# Binder Notebook: Tagatose 6-Phosphate Kinase

Target: putative tagatose 6-phosphate kinase, from Bacteria.

Target sequence: MKHLTEMVRQHKAGKTNGIYAVCSAHPLVLEAAIRYTSANQTPLLIEATSNQVDQFGGYTGMTPADFRGFVCQLADSLNFPQDALILGGDHLGPNRWQNLPAAQAMANADDLIKSYVAAGFKKSTLIAACPVRTIRFP

Starting design: DVYGGKMTEKELKELVEKAKKNGFLKVPVNPDDADEIIDQFREKHPEVFVMAFKKSKTLTIIPYETFLN

The predicted pose of the binder on its target:
């Protein structure tokens, strides 16, 4: 491989294997993605990054459970079926805490992944190298 | 401490300014009043995104600029 990180980066925005995907927490970006995929009757993968959403809230103040609630409420308001939503995490590694000792950064990364999984997100990958997140629409 | 009822413009503005300072703000809210309060924010302060989380009985206020990080 090519690493799982590279495969995810290649699919961050645009249709991928019949699934449209977006990596963003921005309500207007998510609304646009929901409207687009609703018109095309395809599933939508929405990914949040650890900077945006983590077990402590990230810079949005939302834990993974909060973010799931936010996305589900937004989809409901747009009449998008929740069973067509797939939630994932992007960039879920210790880099968020790289100014801490390595053991603490790894413990926080483990808790990050556990909190995403507990909230019902699709399994995420740990990224030891620092991949660049990109948000695009086709 | 728990926000409810129709809020004054002064109260709305104070919460918006706190949210801008911190990047976001979470406040406890009476769930029965949350939708009306959200409508007040949408009308008077379109620069913020506002959402209620029913499980925690909180209102979350996030300037749209915060999402651009």
């Amino acid at each position: 491989m090519k690493h799982l990180t590279e495969m995810v980066r290649q699919h961050k925005a645009g249709k991928t294997n019949g699934i449209y995907a977006v990596c963003s927490a921005h309500p207007l970006v998510l609304e646009a993605a929901i409207r687009y995929t609703s018109a095309n009757q395809t599933p939508l993968l929405i990914e949040a990054t650890s900077n945006q959403v983590d077990q402590f809230g990230g810079y949005t103040g939302m834990t993974p459970a909060d973010f799931r609630g936010f996305v589900c409420q937004l989809a409901d308001s747009l009449n998008f079926p929740q069973d067509a939503l797939i939630l994932g995490g992007d960039h879920l590694g210790p880099n968020r805490w790289q100014n801490l000792p390595a053991a603490q950064a790894m413990a926080n990364a483990d808790d990050l992944i556990k909190s995403y999984v507990a909230a019902g997100f699709k399994k995420s990958t740990l990224i030891a190298a620092c991949p660049v997140r990109t948000i695009r629409f086709p | 401490d728990v926000y409810g009822g129709k809020m004054t413009e002064k109260e709305l503005k104070e919460l918006v300014e706190k949210a801008k300072k911190n990047g976001f703000l979470k406040v406890p809210v009476n769930p029965d009043d949350a939708d009306e309060i959200i409508d007040q924010f949408r009308e008077k302060h379109p620069e913020v995104f506002v959402m209620a989380f029913k499980k925690s009985k909180t209102l979350t206020i996030i300037p749209y600029e915060t999402f651009l990080n």

Every structure and every effect described here is computed by a structure prediction model, not measured, and real binding may differ.

## Design 1: M51I

The first mutation, M51I, swaps one nonpolar side chain for another on the binder's strand 2. Binding affinity following M51I turns out higher, according to the prediction. In the starting design, M51 packs against F70 and Q73, two residues on a target helix. I51 packs against the same pair, so the contact list does not explain the gain. One possible reason is that isoleucine is stiffer than methionine and gives up less freedom when it is held in place. I51 is carried forward in the working design.

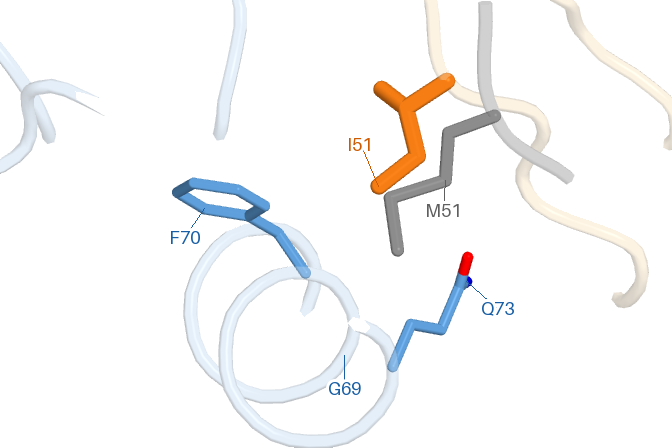
Close-up of M51I with target residues F70 and Q73; the old side chain is gray, the new one orange and the target's residues blue. Dashes in these pictures mark polar contacts in a single prediction; the description keeps to bonds found in a majority of the models.

## Design 2: G23A/A52G/F53S

Three loop mutations go in together: G23A, A52G and F53S. With all three in place, the binder plausibly binds the target better, as the model sees it. The binder also shifts on the target's surface. A23 now packs against target T60, where G23 only grazed Y59. G52 loses the backbone hydrogen bond that A52 made to Q73 and keeps only light contact with Q73 and S77. F53 had packed on M62 and D66; S53 rests on Q73 instead.

Elsewhere, the binder's F24 leaves T60 and takes up contacts with M62 and D66, while F49 adds L28. K26 gives up its hydrogen bond to the backbone of G61 but keeps its salt bridge with D66, and I62 loses T60. A likely reading is that the small serine frees space that the aromatic ring of F24 then uses. The three mutations are not separated, so none can claim the gain alone. All three join I51 in the working design.

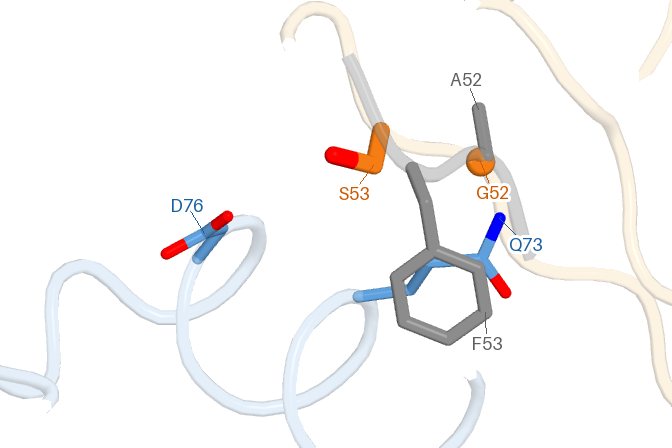
Close-up of F53S and A52G with target residues Q73 and D76, the old binder laid onto the new pose.

## Design 3: L59R

L59R puts a long, positively charged side chain on strand 3 of the binder, where a nonpolar leucine stood. The interaction made by the L59R variant is predicted to lose a great deal of strength against the working design. L59 has only a slight contact with target Q73, so lost contacts hardly account for so large a drop. The model finds no reliable placement for the variant, which leaves the surroundings of R59 unknown. The cause may lie within the binder itself, if the charge is poorly tolerated where leucine sat. The working design keeps L59.

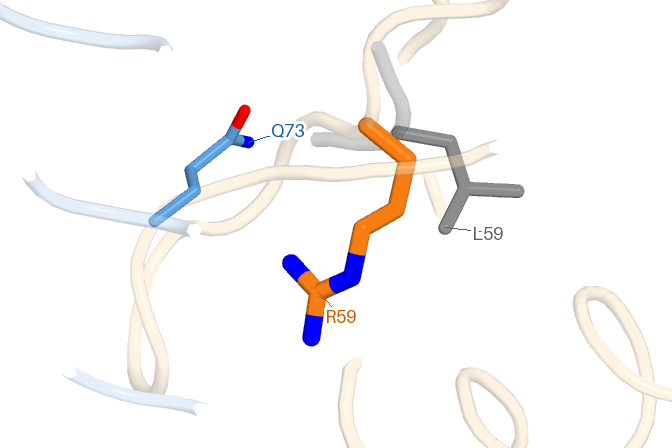
Close-up of L59R with target residue Q73, the variant laid onto the earlier design's pose.

## Design 4: I51F/S53P/T66S

This design combines I51F on strand 2 with S53P and T66S in loops. The modeled complex suggests that I51F/S53P/T66S, versus the working design, loosens binding to the target severely. I51 packs on target F70, Q73 and L74; F51 keeps only F70. P53 has just a faint contact with Q73, where S53 packed well. S66 still brushes Y59 but no longer T60.

The binder shifts again. F24 returns to T60 and loses M62 and D66, I62 regains T60, and K26 trades its salt bridge with D66 for a hydrogen bond to the backbone of G61. The lost charge pairing may be part of the cost, though the three mutations cannot be told apart. None is kept.

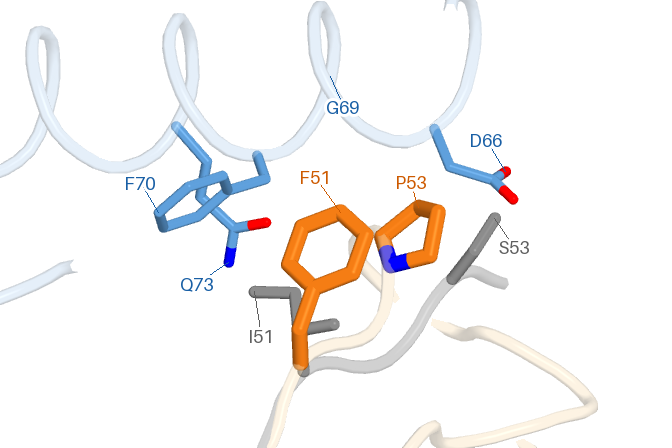
Close-up of I51F and S53P with target residues D66, F70 and Q73, the old binder laid onto the new pose.

## Design 5: T58E/F67R

T58E on strand 3 and F67R near the chain's end each replace an uncharged side chain with a charged one. Binding strength for the T58E/F67R variant is predicted to be far lower than for the working design. T58 holds target Q73 through both its backbone and its side chain. F67 packs into a group formed by A25, H26, P27, Y59 and T60. The model cannot settle the variant on the target, so any new contacts are unknown. Arginine has no aromatic ring to fill the place of F67, which may contribute, but the share of each mutation stays open. T58 and F67 remain.

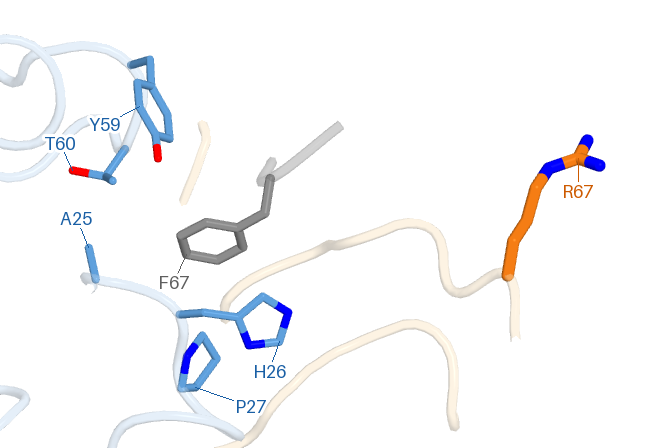
Close-up of F67R with target residues A25, H26, P27, Y59 and T60, the variant laid onto the earlier design's pose.

## Design 6: F49V/S56N

F49V trims an aromatic side chain on strand 2, and S56N enlarges a polar one in a loop. Relative to the working design, F49V/S56N is predicted to disfavor complex formation with the target strongly. F49 packs on target P27, L28 and F70, bridging two helices, and S56 hydrogen-bonds to Q73. No trustworthy position emerges for the variant. Valine is much smaller than phenylalanine and probably covers less of that nonpolar surface, but S56N could also be involved. The working design is unchanged.

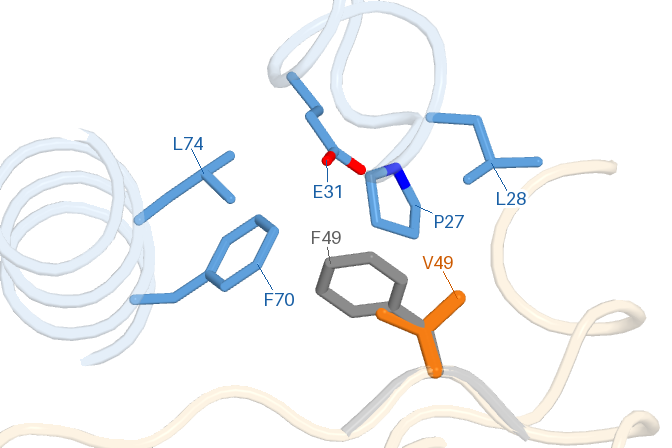
Close-up of F49V with target residues P27, L28, F70 and L74, the variant laid onto the earlier design's pose.

## Design 7: F24V

F24V is a single mutation in the loop just before strand 1. Binding affinity following F24V turns out much lower in the prediction. F24 packs on target G61, M62 and D66, the contacts it largely gained when the binder shifted in design 2. With V24, the model gives no dependable arrangement of the complex. Here the mutation stands alone, so the loss belongs to it. Valine stays nonpolar but lacks the size and the ring of phenylalanine, which suggests that a nonpolar character alone is not enough at this position. F24 stays.

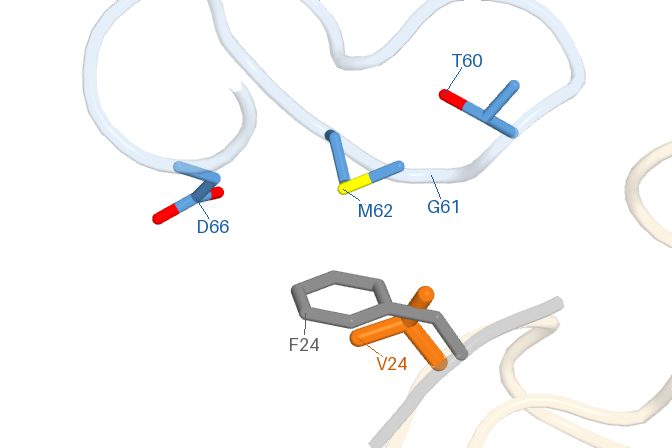
Close-up of F24V with target residues T60, G61, M62 and D66.

## Design 8: N22Y/Y64S/F67R

N22Y adds an aromatic ring at helix 1, while Y64S and F67R remove two rings from the binder's final loop. With the three in place, the binder plausibly binds the target far worse, by the model's estimate. N22 only skims target G61. Y64 packs on H26 and L28, and F67 covers A25, H26, P27, Y59 and T60. The prediction for the variant is too uncertain to show what replaces these contacts. The loss of two aromatic side chains from one patch is a plausible cause, but the design does not divide the blame. None of the three is carried forward.

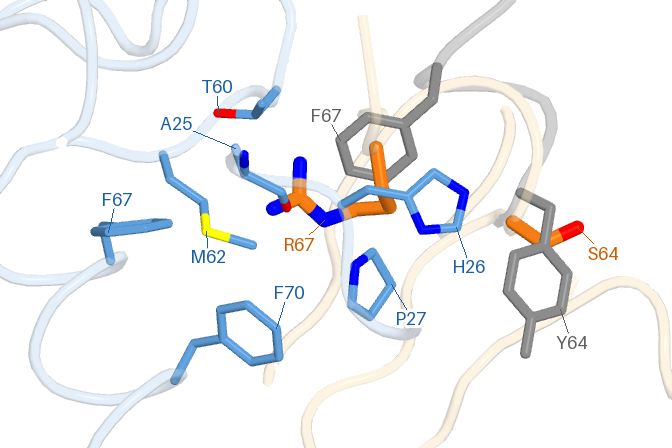
Close-up of F67R and Y64S with target residues A25, H26, P27 and T60, the variant laid onto the earlier design's pose.

## Design 9: T58V/T60S

T58V and T60S are two small changes on strand 3. The interaction made by the T58V/T60S variant gains strength over the working design, the model predicts. V58 keeps the backbone hydrogen bond to target Q73 but loses the one made by the threonine side chain. S60 keeps its hydrogen bond to Q73 and gives up packing on F70.

Around them, K54 gains a backbone hydrogen bond to D76 and another hydrogen bond to N79, and I62 gains P27. S53 no longer packs on Q73, and S56 loses its hydrogen bond there. The new K54 bonds may outweigh what is lost at Q73, though which mutation brings them about is not resolved. V58 and S60 both enter the working design.

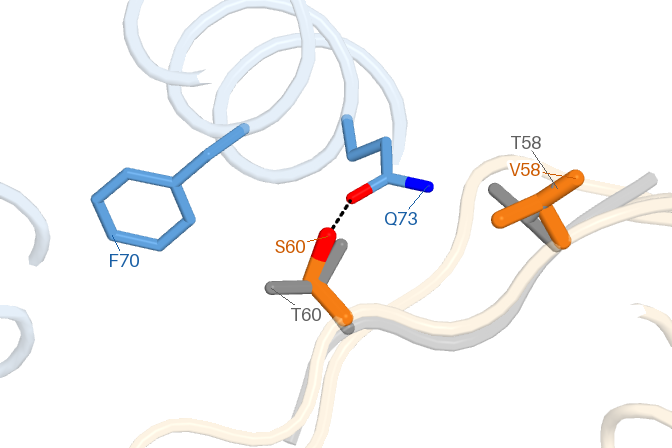
Close-up of T60S and T58V with target residues F70 and Q73.

## Design 10: F67M

F67M exchanges an aromatic side chain for a flexible nonpolar one in the final loop. The modeled complex suggests that F67M, versus the working design, loosens binding to the target. The drop is plain but smaller than in the worst designs so far. M67 packs on target A25, H26, P27 and T60, exactly as F67 does, so the contact list does not show the difference. The missing ring is the natural suspect, since methionine is also nonpolar and of similar bulk. F67 stays in the working design.

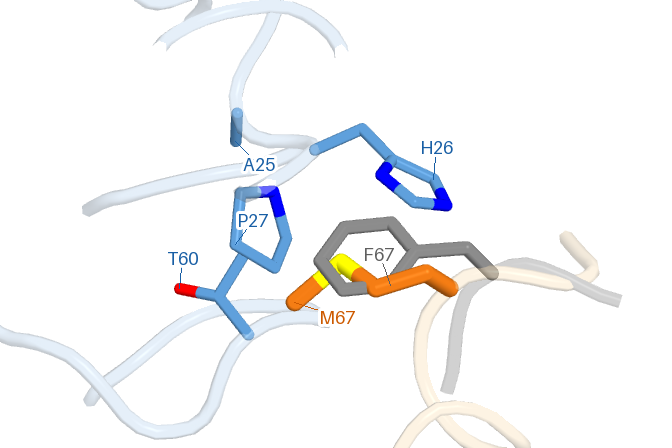
Close-up of F67M with target residues A25, H26, P27 and T60.

## Design 11: K26P/F49Y/I51T

K26P falls on strand 1, with F49Y and I51T on strand 2. Binding strength for the K26P/F49Y/I51T variant is predicted to be far lower than for the working design. K26 forms a salt bridge with target D66; P26 holds no lasting contact. Y49 still packs on P27, L28 and F70 and gains a hydrogen bond to E31, but loses L74. T51 keeps F70 and Q73 and also loses L74. The backbone hydrogen bond from K54 to D76 disappears as well. Proline has no charge to pair with D66, a probable part of the loss, yet the new bond at Y49 shows that one added contact need not rescue a design. The working design keeps K26, F49 and I51.

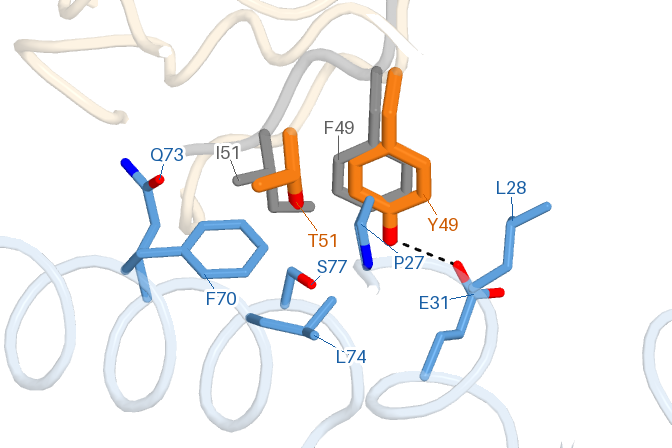
Close-up of F49Y and I51T with target residues P27, L28, E31, F70, Q73 and L74.

## Design 12: N22D/Y64H/F67L

N22D lies at helix 1, and Y64H and F67L lie in the final loop. Relative to the working design, N22D/Y64H/F67L is predicted to disfavor complex formation strongly. D22 touches target G61 as lightly as N22 did. H64 loses the steady packing of Y64 on H26 and L28. L67 holds H26 and P27 but drops A25 and T60.

F49 gains H26 while losing F70 and L74, S53 moves from D76 to S77, and T66 picks up T60. Leucine lacks the ring of phenylalanine, which may explain the thinner coverage at position 67; the separate effects remain unknown. No mutation is kept.

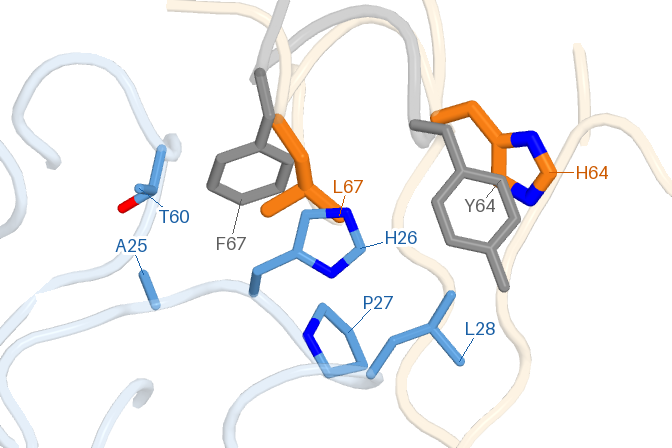
Close-up of F67L and Y64H with target residues A25, H26, P27, L28 and T60.

## Design 13: K26V/K54H/L59R

K26V, K54H and L59R change strand 1, a loop and strand 3. Binding affinity following K26V/K54H/L59R turns out far lower, as predicted. K26 pairs with target D66, and K54 bonds to D76 and N79. The variant's placement is too doubtful to read. L59R already caused a large predicted loss by itself in design 3, so it may account for much of this one. Valine also cannot form the salt bridge with D66, but that cost is not isolated. All three original residues stay.

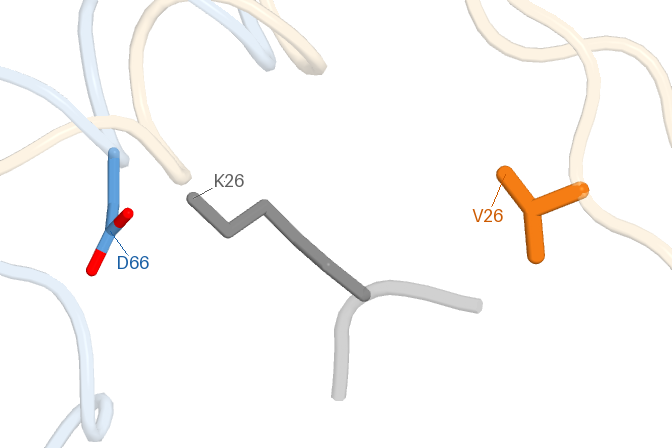
Close-up of K26V with target residue D66, the variant laid onto the earlier design's pose.

## Design 14: F24M/Y64D

F24M and Y64D each remove an aromatic ring from a loop, and Y64D adds a negative charge. With both in place, the binder plausibly binds the target much worse, the model indicates. F24 packs on target G61, M62 and D66, and Y64 on H26 and L28. What M24 and D64 would touch cannot be said, because no firm pose results. A charged aspartate is a poor substitute for a ring beside nonpolar L28, though F24M may matter as much. The working design keeps F24 and Y64.

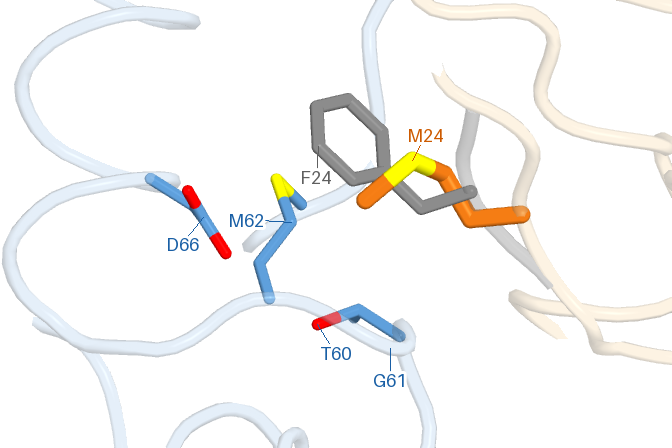
Close-up of F24M with target residues T60, G61, M62 and D66.

## Design 15: I51E/V58I/I62A

I51E brings a charge to strand 2, while V58I enlarges and I62A shrinks a nonpolar side chain on strand 3. The interaction made by the I51E/V58I/I62A variant is predicted to lose much of its strength against the working design. I51 packs on target F70, Q73 and L74, I62 packs on P27, M62 and F70, and V58 hydrogen-bonds to Q73 through its backbone. The model offers no clear picture of the variant. A charged glutamate facing F70 and L74 is a likely burden, but the other two changes cannot be cleared. I51, V58 and I62 remain.

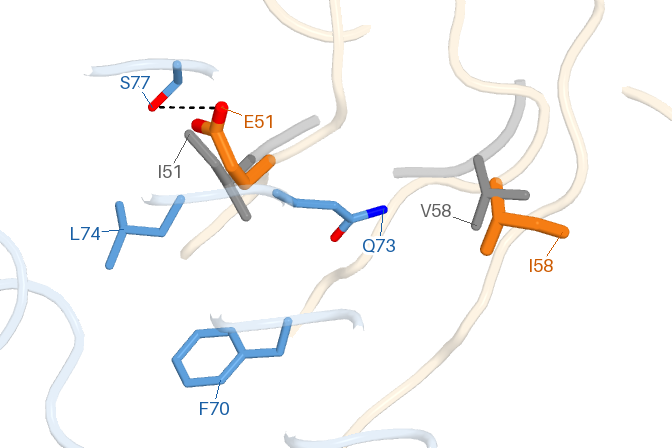
Close-up of I51E and V58I with target residues F70, Q73, L74 and S77.

## Design 16: I51L/L59R/S60H

I51L is a mild change on strand 2; L59R and S60H put larger polar side chains on strand 3. The modeled complex suggests that I51L/L59R/S60H, versus the working design, loosens binding to the target greatly. I51 packs on target F70, Q73 and L74, and S60 hydrogen-bonds to Q73. The variant has no dependable pose to compare. L59R, costly on its own in design 3, is the simplest explanation, so this result says little about leucine at 51 or histidine at 60. Nothing is carried forward.

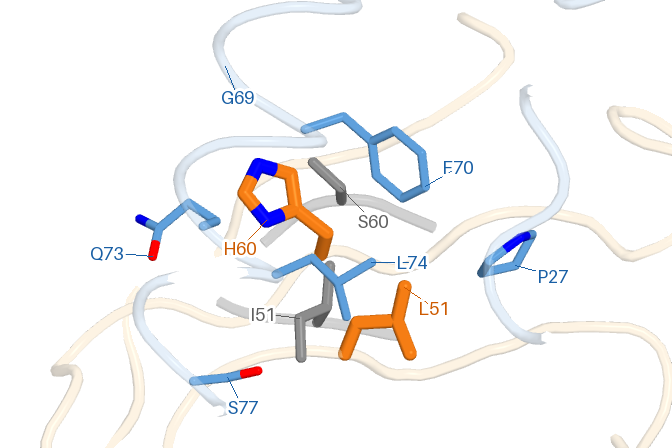
Close-up of I51L and S60H with target residues P27, F70, Q73, L74 and S77.

## Design 17: K26S/G52A/F67L

K26S removes a charge on strand 1, G52A restores the starting residue in its loop, and F67L removes a ring near the chain's end. Binding strength for the K26S/G52A/F67L variant is predicted to be far lower than for the working design. K26 has its salt bridge with target D66, G52 lightly touches Q73 and S77, and F67 packs on A25, H26, P27 and T60. The variant's contacts stay unresolved. Serine carries no charge to answer D66, and leucine brings no ring; either could contribute. The working design holds.

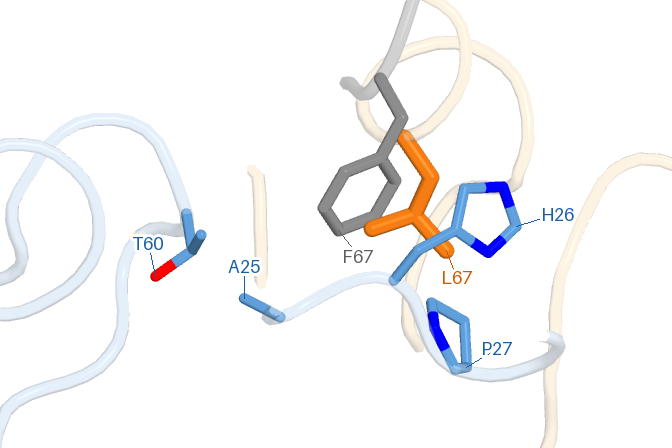
Close-up of F67L with target residues A25, H26, P27 and T60, the variant laid onto the earlier design's pose.

## Design 18: F49D

F49D replaces an aromatic ring on strand 2 with a small, negatively charged side chain. Relative to the working design, F49D is predicted to disfavor complex formation with the target strongly. F49 packs on target P27, L28, F70 and L74, a largely nonpolar surface. The model places the variant nowhere with confidence. As a lone mutation, F49D carries the whole loss, and a charge set against nonpolar residues is the likely reason. F49 stays.

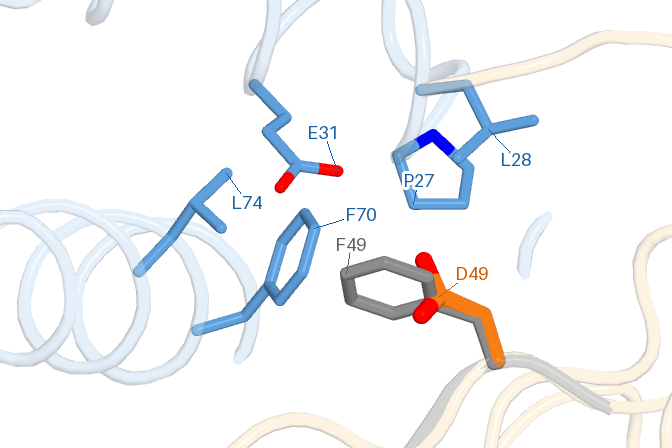
Close-up of F49D with target residues P27, L28, F70 and L74, the variant laid onto the earlier design's pose.

## The best design

The best design is the one reached in design 9. It carries G23A, M51I, A52G, F53S, T58V and T60S, and its predicted binding is far better than that of the starting design.

Final design: DVYGGKMTEKELKELVEKAKKNAFLKVPVNPDDADEIIDQFREKHPEVFVIGSKKSKVLSIIPYETFLN

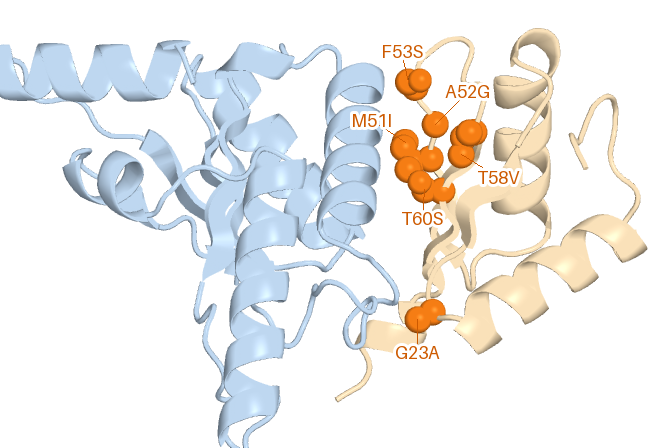
The whole final complex, with the target in pale blue, the binder in pale orange and the side chains that differ from the start as orange spheres.

## What this target wants from a binder

The predictions favor aromatic side chains at three binder positions. F49 covers target P27, L28, F70 and L74, and F24 covers G61, M62 and D66; the single mutations F49D and F24V are each predicted to be very costly. F67 sits over A25, H26, P27 and T60, and even methionine, with the same contacts, is predicted to be worse. Y64, against H26 and L28, seems to belong with them, but its replacements were always tested alongside other changes.

Between these rings, position 51 favors a compact nonpolar side chain: isoleucine is predicted to improve on methionine. Phenylalanine, threonine, glutamate and leucine all appear in weaker designs, but never alone. I62 adds nonpolar contact with P27, M62 and F70, and its one replacement, alanine, was also tested in company.

Polar contacts frame this nonpolar center. A positive charge at position 26 suits D66; every design that removes it is predicted to be far worse, though always with other mutations present. Q73 is met by the backbone of V58 and by S60, while K54 reaches D76 and N79. The gain from T58V/T60S suggests that a side-chain hydrogen bond can be given up when the backbone contact remains. Small residues at 23, 52 and 53 are favored as a set, without showing which matters most.

What the predictions advise against most clearly is a charge at position 49 or arginine at 59, a position that hardly touches the target at all. Charges at 51, 58, 64 and 67 also appear only in much weaker designs, with less certainty about their individual cost.